Engineer: This site mixes exposed hydrophobic side chains with charged ones and stretches of open backbone. How does a small binder cover the greasy parts while giving the polar groups suitable partners? The target is a dienelactone hydrolase domain-containing protein from candidate-phyla bacteria, and the binder has 65 residues.

Target: MEIATESLTLTTADGRIPCHLAQPAAGGQYPAVIVVMEAFGLNGHIRAVAERIAREGYVTLAPDLYARFGSPVVSYDEIPKAIEYMKKLDDAKVMAEVGARIEHLEGWPEVRAARIGITGFCMGGAVAFKSAAHHTVDLKAVVAFYGGASLAGDSALLARIKAPVLALWGEKDELIPLDQVQRVEQTMRRLGKTYESKVYAGAGHGFFCDERGSAKLAKPNRRPPWTPGPADRWFSKYLK

Starting binder: SEEAFVKYLKRVQKKNPKLLKLLLKGFSKDINFFDKDGNFSEEIVKKHYDELVKYFEKFGVDPAQ

Backbone model:
């Protein structure tokens, strides 16, 4: 569907946070999805992902988690620099930032307040997954890309999750071993959560991003599309 | 555990040694984790264990389990 985009700044207790907004151009009310960035900042890739989701009938909001650092955008060729910014992030402030975006979306007439989901990639995948344990009343669906395996060791936190979670992983991910993917799944099942996991054959870390050079898949030799796809179906099932 | 974390780092190195060097450089530009032969020091890794585990957890992995 046709979409409108806007760069805007949303004020929180911690300051002015730049965001990318993408939404259907047609009037009405839509579910919403928060899109959480990678360690490289709010860049063209993350904006494009937000726009693809919006074309499927969502209001999407991608916050700049690096706002307090001057909103840097780091090249995919400068991994150590991106990581220096990521290292500076405070988990409590990131969870508060997600909460502030939920509150903003809930106040917007074009958003169905009871239909807010979250997705994210790498660092943002972990943030999206963890947000389900912190914002249990407001978040209705989660899709985490190659992130969140670290939560397997915190079953008390995972036990708080009420939203359905879809986790998407690369078989050849250099950072996240498959036994950790299995451990997360085992923990979520033991806790009785609605949880699904998909491992993409031949995919490395960051497989949803063509710009990282790790996006190749065994079949096809490209990143998976958002639509049709498991992430799009998940949000359709639980948000629409 | 420190033992599980060392095994995790060895796995990352085996799969992509250049990536491990970049990740540890991103952790600290002042700490030399590698000897002249390209082997990382388990002693230095264990010295910084708590900080390194928190650092890798931001990538969405549980490196010490």
């Amino acid at each position: 569907m046709e979409i409108a985009t806007e760069s805007l700044t949303l004020t929180t207790a911690d300051g002015r946070i730049p965001c990318h907004l993408a939404q259907p151009a047609a009037g009405g009310q839509y579910p919403a999805v928060i899109v959480v960035m990678e360690a490289f900042g709010l860049n063209g890739h993350i904006r494009a992902v937000a726009e693809r989701i919006a074309r499927e009938g969502y209001v999407t909001l991608a916050p700049d988690l690096y706002a307090r650092f001057g909103s840097p955008v780091v090249s995919y060729d400068e991994i150590p620099k991106a990581i220096e910014y990521m290292k500076k992030l405070d988990d409590a402030k990131v969870m508060a930032e997600v909460g502030a975006r939920i509150e903003h979306l809930e106040g917007w007439p074009e958003v169905r307040a009871a239909r807010i989901g979250i997705t994210g990639f790498c660092m943002g995948g972990a943030v999206a997954f963890k947000s389900a344990a912190h914002h249990t009343v407001d978040l209705k669906a989660v899709v985490a890309f190659y992130g969140g395996a670290s939560l397997a060791g915190d079953s008390a936190l995972l036990a708080r999750i009420k939203a359905p979670v879809l986790a998407l992983w690369g078989e050849k991910d250099e950072l996240i071993p498959l036994d950790q993917v299995q451990r997360v799944e085992q923990t979520m099942r033991r806790l009785g959560k609605t949880y699904e996991s998909k491992v993409y054959a031949g995919a490395g870390h960051g497989f949803f991003c063509d710009e990282r050079g790790s996006a190749k898949l065994a079949k096809p030799n490209r990143r998976p599309p958002w639509t049709p796809g498991p992430a799009d179906r998940w949000f359709s099932k639980y948000l629409k | 555990s420190e033992e599980a974390f060392v095994k995790y780092l060895k796995r990352v190195q085996k799969k992509n040694p250049k990536l491990l060097k970049l990740l540890l450089k991103g952790f600290s530009k002042d700490i030399n984790f590698f000897d002249k032969d390209g082997n990382f020091s388990e002693e230095i890794v264990k010295k910084h264990y708590d900080e390194l585990v928190k650092y890798f957890e931001k990538f969405g992995v549980d490196p010490a389990q």

Analyst: Every structure and binding outcome here is a computed prediction, not a measurement. At the start, the binder's first helix meets the target loop from Asp173 to Pro177. Its second and third helices lie against the target helix bearing Ile79, Pro80, Ile83, Met86 and Lys87. Its tail runs past the target's Gly148, Ala149 and Ser150 toward Gln180.

Engineer: What does the substitution P63K do in that tail?

Analyst: It is predicted to weaken binding. The binder's Pro63 only grazes the target's Gln180, and lysine finds no lasting partner. Nearby, the binder's Asp62 gains contacts with Gln180 and Arg183, but its Val61 leaves Ile176. Its Arg11 trades backbone hydrogen bonds to Asp173 and Glu174 for a salt bridge with Asp179. Proline's rigidity may help hold this arrangement together.

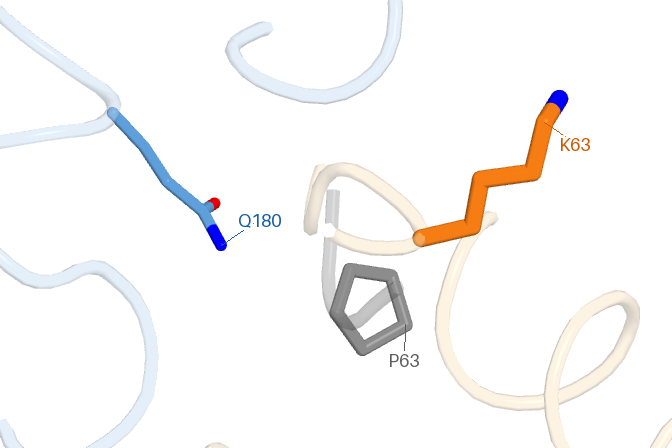
P63K beside the target's Gln180, with the old side chain gray, the new one orange and target residues blue. The close-ups each come from a single predicted structure, whose polar contacts are dashed; only those that persist from model to model count as bonds in the text.

Engineer: How does N16G/F59Y fare, in the first loop and third helix?

Analyst: It comes out behind in the prediction, with no reliable placement of the binder. Previously, its Asn16 brushes the target's Glu174, and its Phe59 rests against Ile83, Met86 and Leu175. A hydroxyl might be unwelcome in that hydrophobic patch, or glycine might loosen the loop.

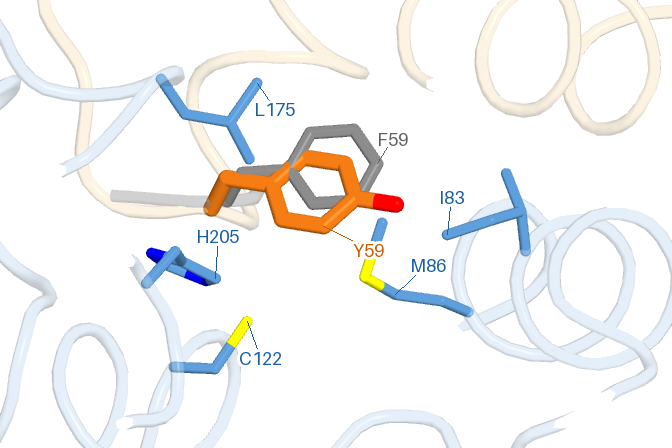
F59Y with the target's Ile83, Met86, Cys122, Leu175 and His205.

Engineer: And L19R/F59K, which includes a change in the second helix?

Analyst: The modelled interaction gets far weaker, and again the pose is uncertain. The binder's Leu19, which lies against the target's Glu174, and its Phe59 both give way to positive charges. Burying lysine among hydrophobic residues is plausibly costly, though arginine may share the blame.

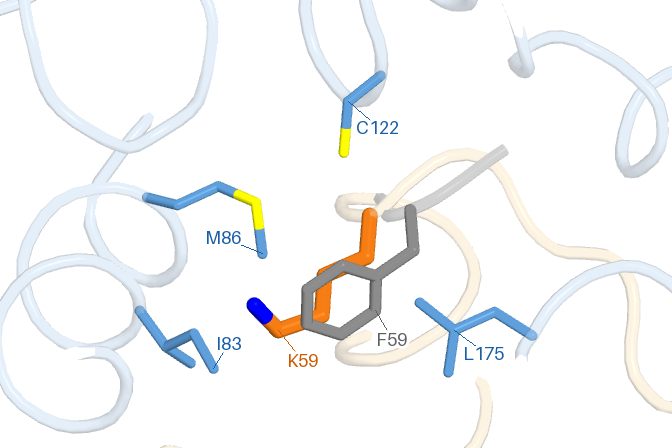
F59K, laid onto the earlier design's pose, with the target's Ile83, Met86, Cys122 and Leu175.

Engineer: What about F27V, in the second helix?

Analyst: It is predicted to bind better and becomes the running best. The binder's Phe27 leans on the target's Lys87 and hydrogen-bonds to it through the backbone. Valine keeps the bond and drops the side-chain contact. The ring seems dispensable, but the contacts don't explain the gain.

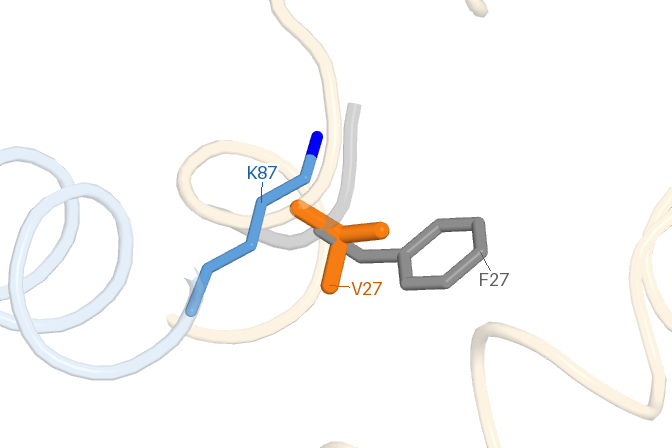
F27V beside the target's Lys87.

Engineer: With Val27 in place, what does K25R/E51H do?

Analyst: It is predicted to bind worse. Arginine at binder position 25 touches the target's Pro80 just as lysine does. In the third helix, histidine loses Glu51's salt bridge to the target's Lys87, and the bridge from the binder's Lys29 to Glu84 also disappears. Lost charge pairing is a likely cause, though neither substitution is isolated.

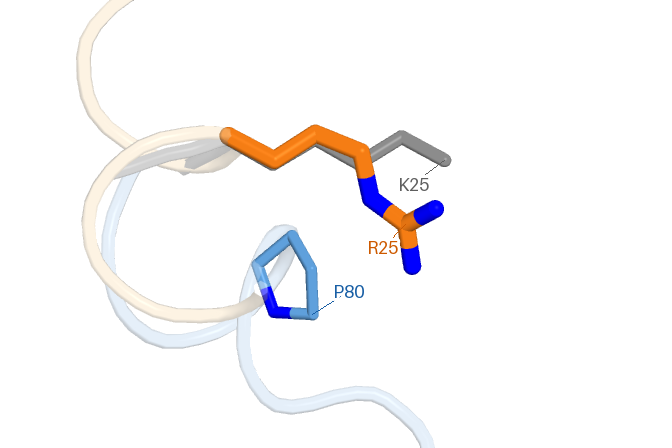
K25R beside the target's Pro80.

Engineer: Does E57R, in the third helix, change anything?

Analyst: The prediction stays about level, so it is not kept. The binder's Glu57 hardly reaches the target's Ser150, whereas Arg57 settles against it and forms a backbone hydrogen bond. Meanwhile, the binder's Tyr8 loses contact with Pro177, which may offset that gain.

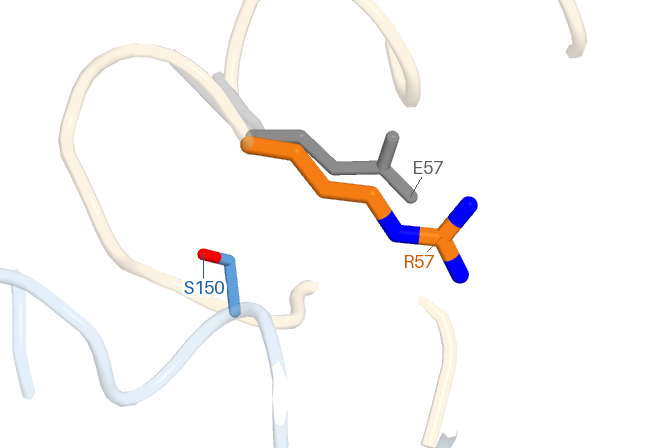
E57R beside the target's Ser150.

Engineer: How about Y8F/E51K, in the first and third helices?

Analyst: The modelled interaction gets weaker. The binder's Tyr8 hydrogen-bonds to the backbone of the target's Leu175 and lies against Leu175 and Pro177. Phenylalanine lacks the hydroxyl and only skims Leu175. The binder's Lys51 also forfeits the bridge to Lys87, replacing an opposite charge with a like one. Either loss could account for the result.

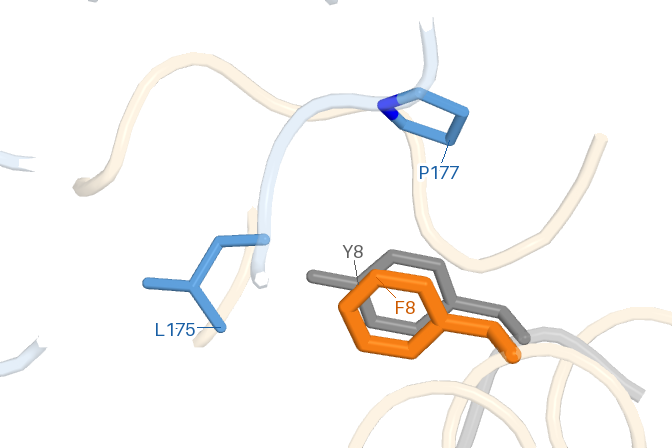
Y8F with the target's Leu175 and Pro177.

Engineer: What happens with K15W/L19R?

Analyst: It falls far behind in the prediction, and the binder has no dependable pose. In the running best, its Lys15, in the first helix, touches the target's Glu174, while its Leu19 touches Glu174 and Leu175. Both steps containing Arg19 fare badly, which casts suspicion on it, but each includes another substitution.

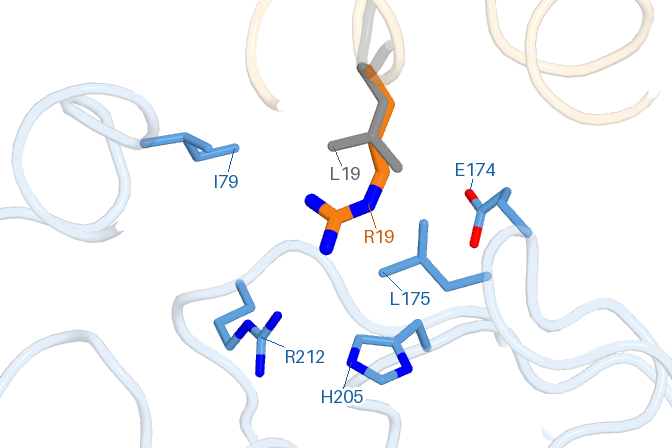
L19R, laid onto the earlier design's pose, with the target's Ile79, Glu174, Leu175, His205 and Arg212.

Engineer: And K15R by itself?

Analyst: Predicted binding is essentially unchanged, and the binder keeps Lys15. Arginine lies against the target's Glu174 as lysine does, so either long, positive side chain seems to suit this acidic neighbor.

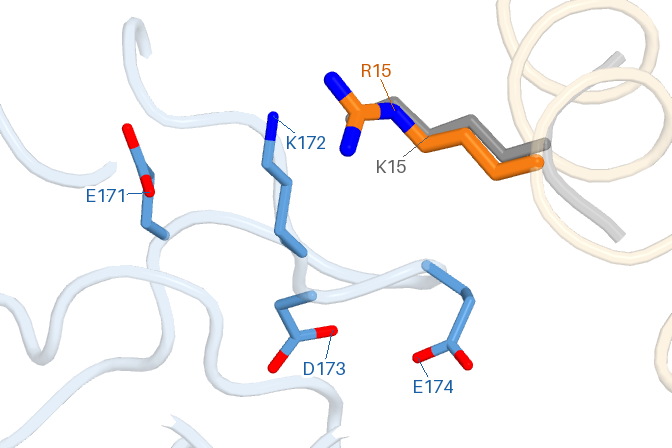
K15R with the target's Glu171, Lys172, Asp173 and Glu174.

Engineer: What does L19F do?

Analyst: It is predicted to weaken binding. The binder's Phe19 retains leucine's contacts with the target's Glu174 and Leu175 and adds Ile79 and Leu217. Those extra contacts don't explain a decline. Perhaps the rigid ring fits less comfortably than leucine.

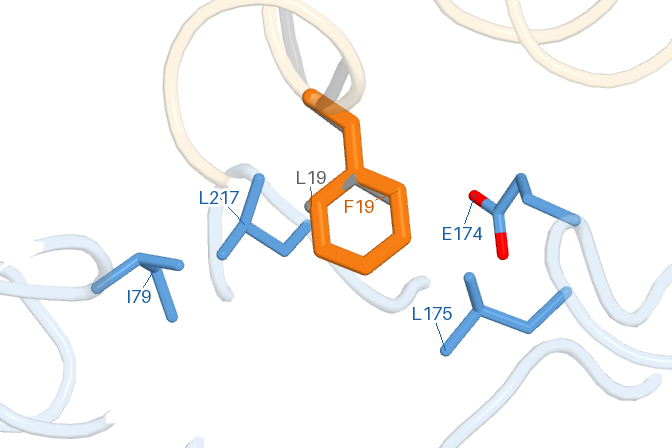
L19F with the target's Ile79, Glu174, Leu175 and Leu217.

Engineer: How does L22D/F59L turn out, in the second and third helices?

Analyst: The pair is predicted to strengthen binding and becomes the running best. The binder's Asp22 touches the target's Ile79 and Pro80, as Leu22 does. Its Leu59 keeps Ile83 and Met86 but gives up phenylalanine's contacts with Cys122 and Leu175. Its Glu57 now meets Ser150 and forms a backbone hydrogen bond. A smaller hydrophobic residue at 59 might let the helix sit better, but this step cannot assign the credit.

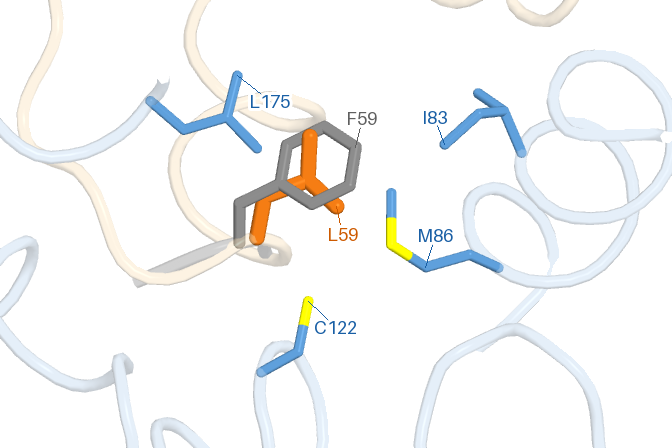
F59L with the target's Ile83, Met86, Cys122 and Leu175.

Engineer: From there, what about Y55M/K58M, both in the third helix?

Analyst: The modelled interaction gets far stronger, making this the running best. At binder position 55, tyrosine rests against the target's Lys87, while methionine lies against Ile83. The binder's Met58 keeps lysine's contacts with Met86 and Lys87, losing a hydrogen bond to the Leu89 backbone and a salt bridge with Asp91. The binder's Glu51 bridge to Lys87, absent just before this step, returns. Flexible, nonpolar side chains may fit this surface better, and removing a positive charge beside Lys87 may help. The gain belongs to the pair.

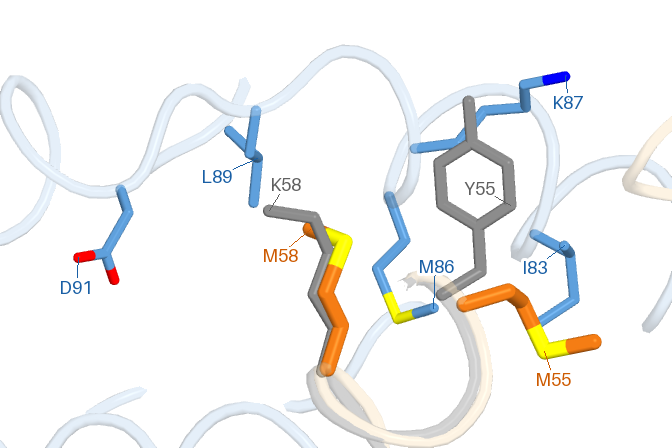
Y55M/K58M with the target's Ile83, Met86, Lys87, Leu89 and Asp91.

Engineer: What comes of D22E?

Analyst: It makes no real difference to the prediction, so the binder's Asp22 stays. Glutamate touches the same target residues, Ile79 and Pro80, and its extra length brings no new partner.

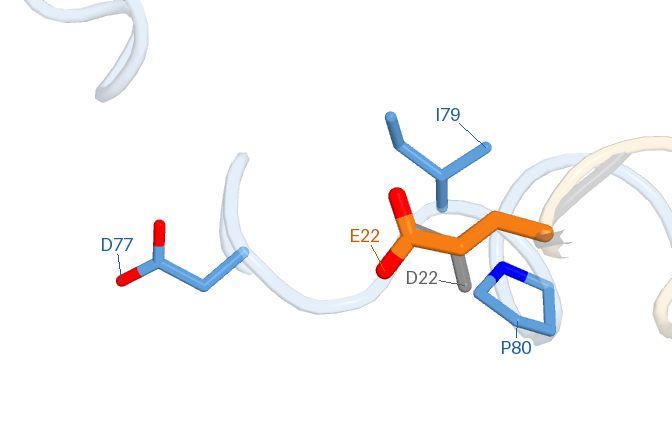
D22E with the target's Asp77, Ile79 and Pro80.

Engineer: And V61Q/D62Y, in the tail?

Analyst: That is predicted to bind far worse. The binder's Gln61 still meets the target's Leu175 and Ile176, but puts a polar amide where valine offers a hydrophobic surface. Its Tyr62 scarcely reaches Ser150, which Asp62 lies against, and the backbone hydrogen bond to Gln180 is gone. New contacts from the binder's Val12, Met55 and Met58, to Leu175, Met86 and Leu89 respectively, do not compensate. Either substitution may unsettle the tail.

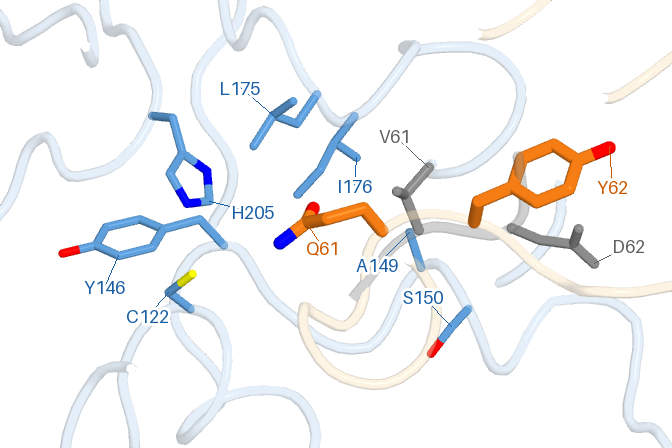
V61Q/D62Y with the target's Cys122, Tyr146, Ala149, Ser150, Leu175, Ile176 and His205.

Engineer: What does D22A do?

Analyst: It comes out about even in the prediction and is not carried forward. The binder's Ala22 still touches the target's Ile79 and Pro80. With aspartate, glutamate and alanine performing alike, the negative charge here appears unnecessary.

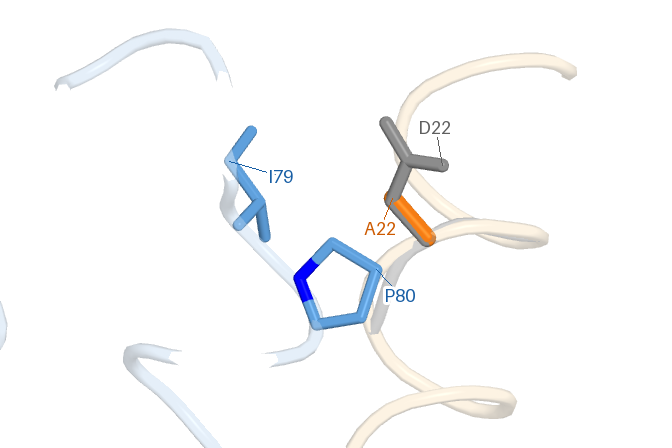
D22A with the target's Ile79 and Pro80.

Engineer: Which design is best overall?

Analyst: The one carrying L22D/F27V/Y55M/K58M/L59 in place of Phe59, that is, the running best after the two methionines enter. It is predicted to bind far better than the start, and its modelled interface is confident.

Final binder: SEEAFVKYLKRVQKKNPKLLKDLLKGVSKDINFFDKDGNFSEEIVKKHYDELVKMFEMLGVDPAQ

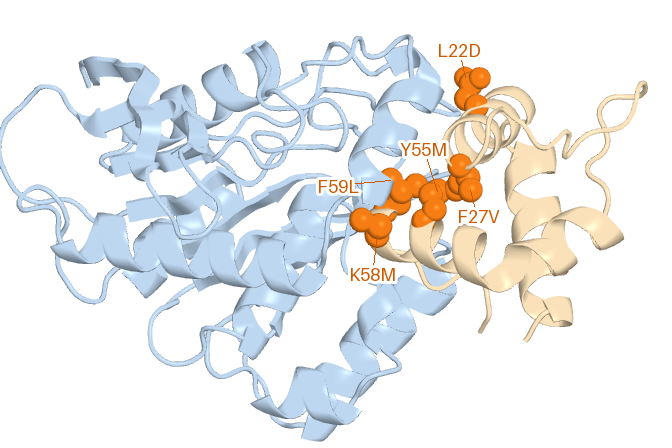
The final complex, with the target pale blue, the binder pale orange and side chains that differ from the start as orange spheres.

Engineer: So what does this target want from a binder?

Analyst: The predictions favor flexible, nonpolar side chains at binder positions 55, 58 and 59, covering the target's Ile83 and Met86. Around them, they favor keeping the binder's Glu51 opposite Lys87 and its Lys29 opposite Glu84, with valine preferred to phenylalanine at 27.

Along the target's Glu174 to Pro177 loop, they favor the binder's Tyr8 and Arg11 as hydrogen-bond donors to backbone, lysine or arginine at 15, and leucine at 19. In the tail, the favored design has Gly60 bonding backbone to backbone with the target's Gly148 to Ser150, followed by hydrophobic Val61, compact Asp62 and rigid Pro63. Binder positions 22 and 57 tolerate the alternatives tried.

The predictions argue against phenylalanine at 19 and lysine at 63. Less certainly, because these changes come in pairs, they disfavor arginine at 19, polar groups at 59 or 61, a ring at 62, and losing the acid at 51 or the hydroxyl at 8. Throughout, they favor a side chain that fits over one that simply touches more of the target.